The binder in this run, a 90-residue minibinder, covered a surface of a bacterial DJ-1/PfpI family protein made of a hydrophobic strand and the helices on either side, with charged residues around the rim. All structures and outcomes here are computer predictions, not measurements.

Target sequence: MGKILIVLSAADHWMRADGTLAPAGFWAEELINMHRVLVAAGQEVDVATPGGMTPVPDPDSLNQEFVGPDAARFKAYLEALAPCLRSTLRLSDVSAATYGAVVIPGGHGPLEDLYKDPDMGRLLEEADRGE

Starting binder: MSELDDLAEELAELPENDESALRALRRLLRVWKRASRRLQDGEPEASDEDVEPLIDATFIIPRRGKKGLSPEAFREILEAYMEFLRRRRR

The binder's strand paired with the target's backbone at Val102 and Ile104. Its second helix lay against target Tyr115 and Leu124, and its fourth against Glu30, Met34 and Leu38. Each step made several swaps in the incumbent, the best design so far.

## Step 1: Scattered swaps

Q40S+E45K+T58V+L69I was predicted to destabilize the complex, and gave no reliable pose. Binder Thr58 had hydrogen-bonded to target Glu30, which valine's side chain cannot do. That is one possible cause, but binder Gln40 and Leu69 had also touched the target, at Lys116 and Ala101.

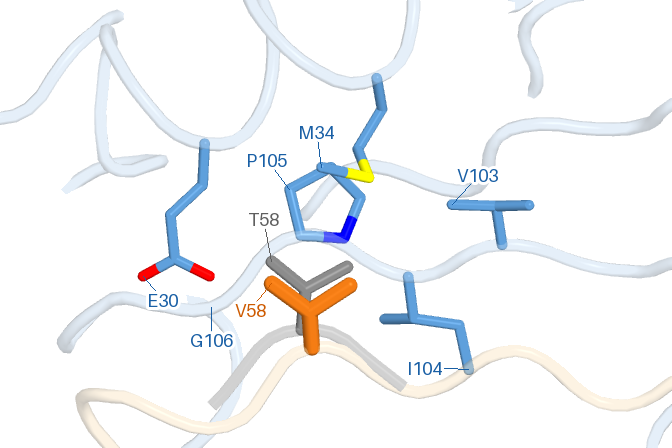
T58V near target Glu30, Met34 and Pro105, with the old side chain gray, the new one orange and target residues blue. Here and below, any dashes link polar atoms that lie close in one sampled model; only those that persist from model to model count as bonds in the text.

## Step 2: Leading into the strand

L54N+A57G+T58I+L69I scored far below the incumbent, with its placement uncertain. Binder position 58 again lost its hydroxyl, while a polar asparagine replaced the leucine resting on target Tyr115. Glycine may also have loosened the loop where binder Ala57 had bonded to target Gly106.

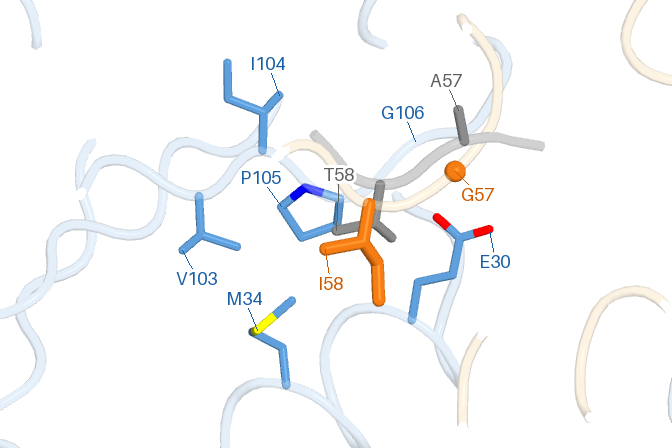
T58I and A57G beside target Glu30, Met34 and Gly106.

## Step 3: Leucine out, leucine in

L54S+R88L was expected to be a much weaker binder, and no convincing complex emerged. The swaps removed both the binder leucine against target Tyr115 and the arginine that formed a salt bridge with target Glu30. Either loss could have mattered.

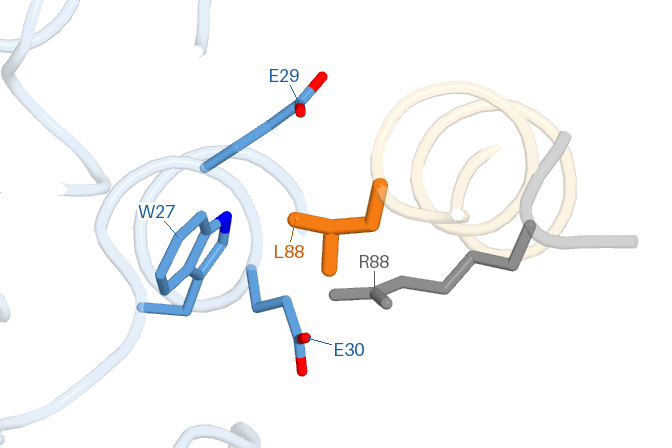
R88L near target Trp27, Glu29 and Glu30, with the variant laid onto the earlier pose.

## Step 4: Charged side chains

R64K+Y81D was predicted to impair binding. Binder Lys64 kept the backbone hydrogen bond to target Ala127 but lost arginine's contacts with Asp128, including a salt bridge. Binder Asp81 gave up tyrosine's packing against target Met34 and sat near Glu30, where the like charges probably repelled.

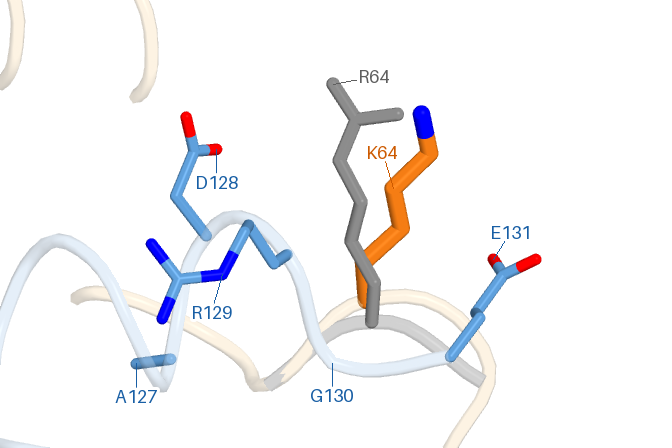
R64K beside target Ala127, Asp128 and Arg129.

## Step 5: Methionine and serine

E45M+T58S left predicted binding about the same, so the starting design stayed. Binder Ser58 still hydrogen-bonded to target Glu30, though it lacked threonine's packing against Met34 and Pro105. Set beside the valine and isoleucine variants, this suggested that the hydroxyl mattered more than the bulk. Neither residue at binder position 45 made lasting contact.

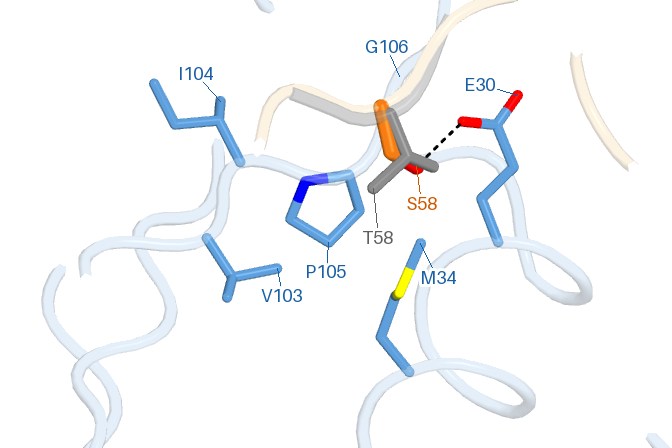
T58S near target Glu30, Met34 and Pro105.

## Step 6: Along the second helix

K33M+S36D was predicted to diminish binding sharply, leaving no trustworthy pose. Methionine could not replace binder Lys33's salt bridge with target Glu125. Binder Ser36 had hydrogen-bonded to the backbone of target Tyr115, and aspartate would be a poor partner for a carbonyl oxygen there.

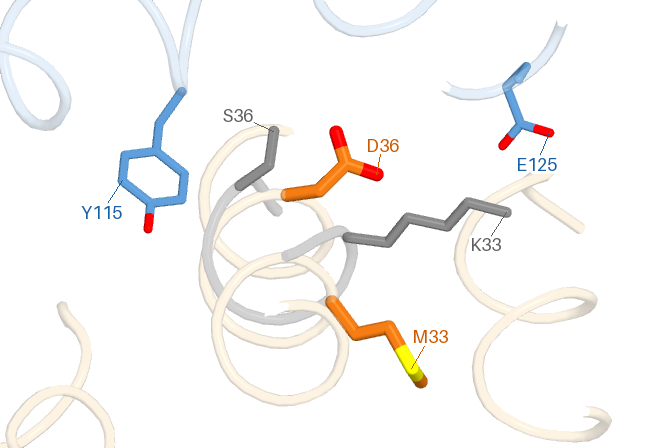
S36D and K33M near target Tyr115 and Glu125, with the variant laid onto the earlier pose.

## Step 7: Four nonpolar swaps

V51I+R63V+G68A+A73L was predicted to improve binding and became the incumbent. Binder Leu73 reached target Leu38 and Gln43, where alanine had made no lasting contact. Binder Val63 lost arginine's hydrogen bonds to target Ala97 and Gly130, but kept its backbone bond to Gly100 and nestled against Ala96, Tyr99 and Ala127.

Binder Ile51 stayed on target Leu111, and Ala68 had no steady partner. Added hydrophobic packing plausibly helped, though no single swap could be credited.

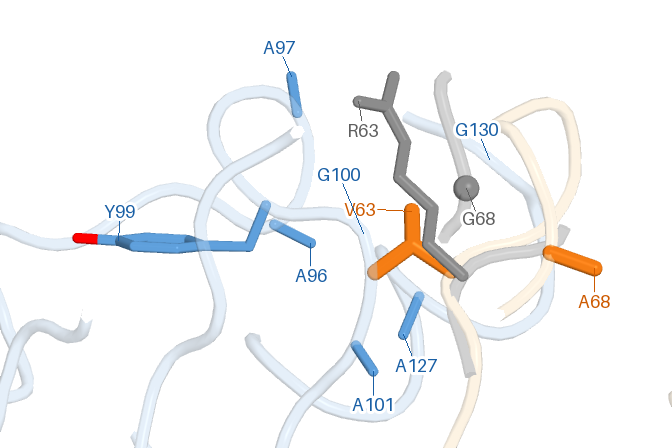
R63V and G68A among target Ala96, Tyr99, Gly100 and Ala127.

## Step 8: Similar side chains

K33R+A35S+V63L+R87K scored below the new incumbent. Binder Leu63 extended its contacts to target Ala101 and Val102, but the other swaps each gave something up. Binder Arg33 bridged to target Glu125 but no longer Asp128, Ser35 only grazed Tyr115, and Lys87 lost the salt bridge to Glu29. Those losses may have outweighed the extra packing.

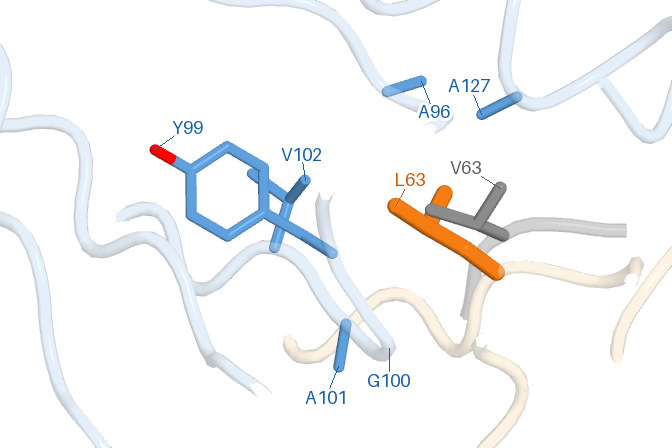
V63L among target Tyr99, Ala101, Val102 and Ala127.

## Step 9: Prolines in the fourth helix

I77P+A80P was expected to be a weaker binder. Binder Ile77 had leaned on target Met34, whereas the prolines only brushed the surface around Val37. Proline disrupts helical hydrogen bonding, which may explain why binder Leu73 also came away from target Leu38 and Gln43.

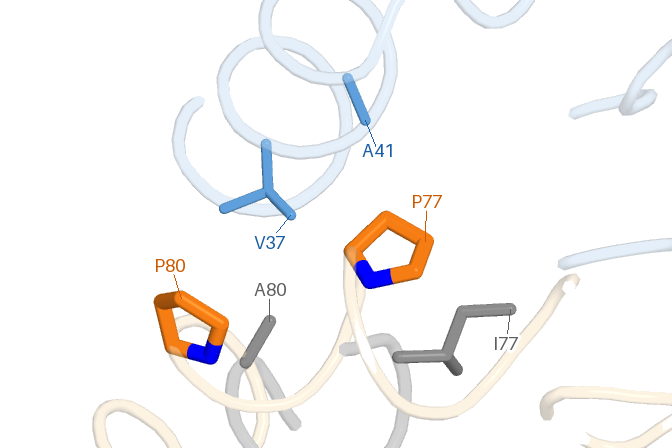
I77P and A80P near target Val37 and Ala41, with the old binder laid onto the new pose.

## Step 10: Aspartate and asparagine

S36D+E45N was predicted to destabilize the complex severely, and the binder could not be placed reliably. Binder Glu45 had by now been touching target Ala17. Still, Asp36 recurred from step 6, making a negative charge beside target Tyr115's backbone the likelier culprit.

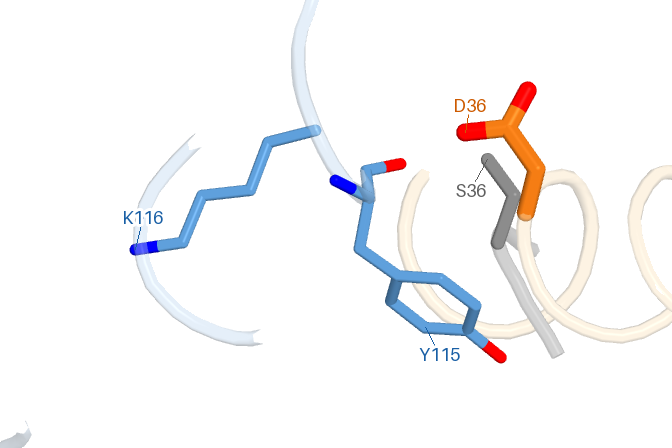
S36D beside target Tyr115 and Lys116.

## Step 11: Alanines and prolines

S36A+E45P+A46P+L73A scored far below the incumbent. Binder Ala36 still touched target Tyr115 but lacked serine's hydrogen bond. The loop prolines lost contact with target Ala17 and Trp14, and binder Ala73 fell short of Leu38 and Gln43. With losses in three places, the blame could not be assigned.

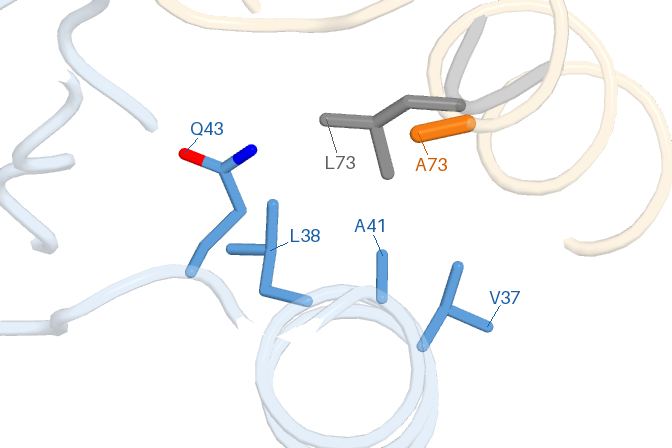
L73A near target Val37, Leu38, Ala41 and Gln43.

## Step 12: Longer side chains

L39M+E45R made no appreciable difference to predicted binding and was not kept. Binder Met39 covered target Leu111 and Tyr115 as leucine had, and Arg45 touched target Ala17 as glutamate had. Both positions seemed to allow some variety.

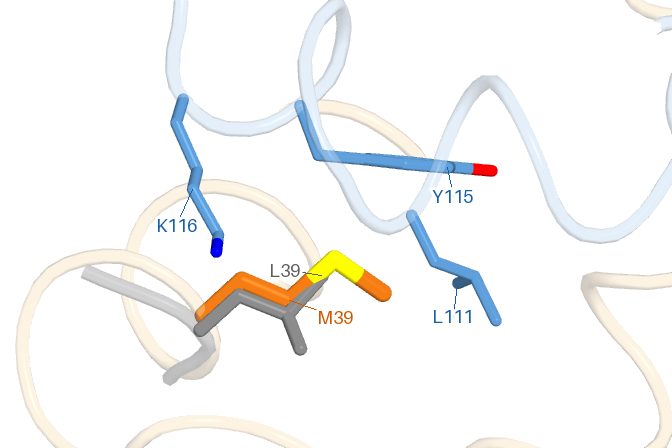
L39M beside target Leu111, Tyr115 and Lys116.

## Step 13: Helix, strand and loop

A35P+Q40L+P62T+K66S was predicted to impair binding greatly, with no dependable pose. Proline may have distorted the binder helix facing target Tyr115. The swaps also removed binder Gln40 and Lys66, which had hydrogen-bonded to the target backbone at Tyr115 and Ala97 respectively.

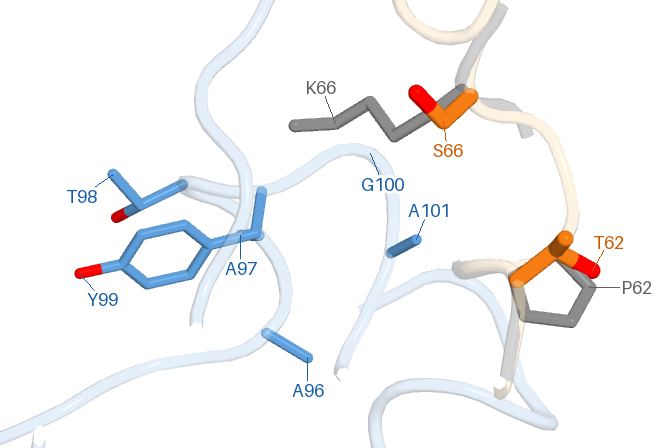
K66S and P62T near target Ala97, Gly100 and Ala101.

## Step 14: Arginine and histidine

E45R+Y81H was predicted to diminish binding. Binder Arg45 only skimmed target Trp14 through Ala17, His81 lay loosely by Glu30 and Met34, and Ala35 slipped off Tyr115. Since E45R had appeared harmless in step 12, suspicion fell on histidine, although the old tyrosine's faint contact offered little explanation.

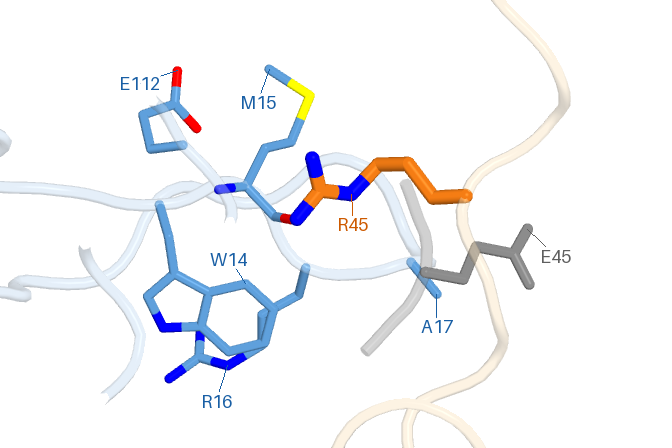
E45R near target Trp14, Met15, Arg16 and Ala17.

## Step 15: Two helical positions

S36N+E76R was expected to be a weaker binder. Binder Asn36 preserved both the hydrogen bond and the packing at target Tyr115. However, binder Arg76 made less contact with target Val37 than glutamate had, and Leu39 left target Leu111. Keeping that hydrogen bond was apparently not enough.

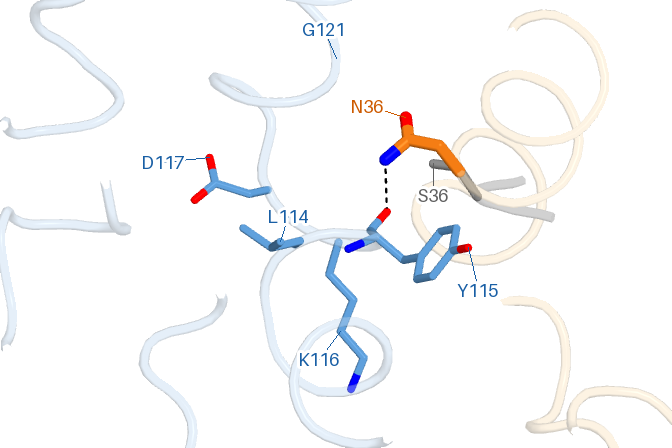
S36N beside target Leu114, Tyr115 and Lys116.

## Step 16: Loop and strand

A46M+P62E was predicted to boost binding substantially and became the incumbent. Binder Ala46 had touched target Trp14, whereas Met46 lay against Tyr115 and hydrogen-bonded to it through its own backbone. Binder Leu39 and Glu45 also gained contact with target Lys116, though Leu29 left Leu124 and Asp128.

Binder Glu62, like the proline before it, hardly met the target. The contacts pointed to methionine enclosing target Tyr115, but the two swaps were never separated.

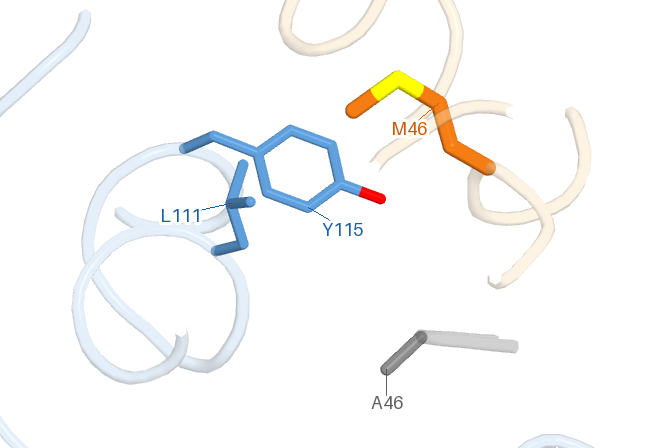
A46M near target Leu111 and Tyr115, with the old binder laid onto the new pose.

## What the target wants

The best design carried A46M+V51I+P62E+R63V+G68A+A73L. It scored far above the start, with a confidently predicted interface.

Final binder: MSELDDLAEELAELPENDESALRALRRLLRVWKRASRRLQDGEPEMSDEDIEPLIDATFIIEVRGKKALSPELFREILEAYMEFLRRRRR

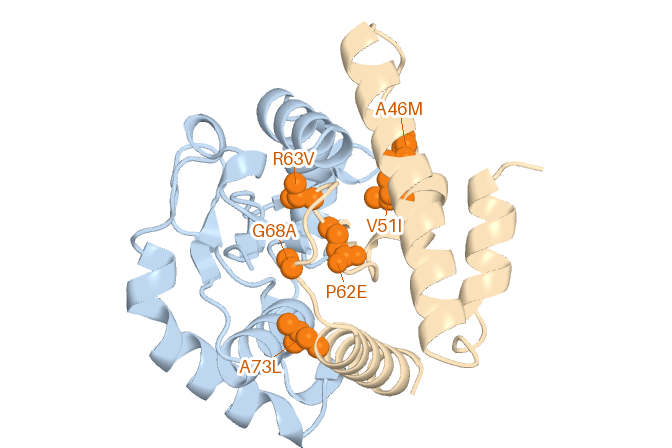
The final complex, with the target pale blue, the binder pale orange and side chains changed from the start as orange spheres.

The predictions favored surrounding target Tyr115 with nonpolar binder side chains (Trp32, Ala35, Leu39 and Met46), plus a small hydrogen-bond donor, Ser36. Binder Ile51 and Leu54 covered nearby target Leu111. At the center, binder Phe59 and Ile61 supplied backbone pairing and hydrophobic packing along target Val102 and Ile104, followed by a compact Val63.

On the other flank, the predictions favored a hydroxyl at binder position 58 for target Glu30, and aliphatic bulk at 73 and 77 for the stretch from target Met34 to Gln43. Binder Lys33 and Arg87 paired with target Asp128 and Glu29 at the rim, while Arg64 held the backbone of Ala127.

Designs fared worse with aspartate at binder positions 36 or 81, a polar residue at 54, a nonpolar one at 58, or proline within the contacting helices. Because swaps always came in groups, these are patterns to avoid rather than isolated effects.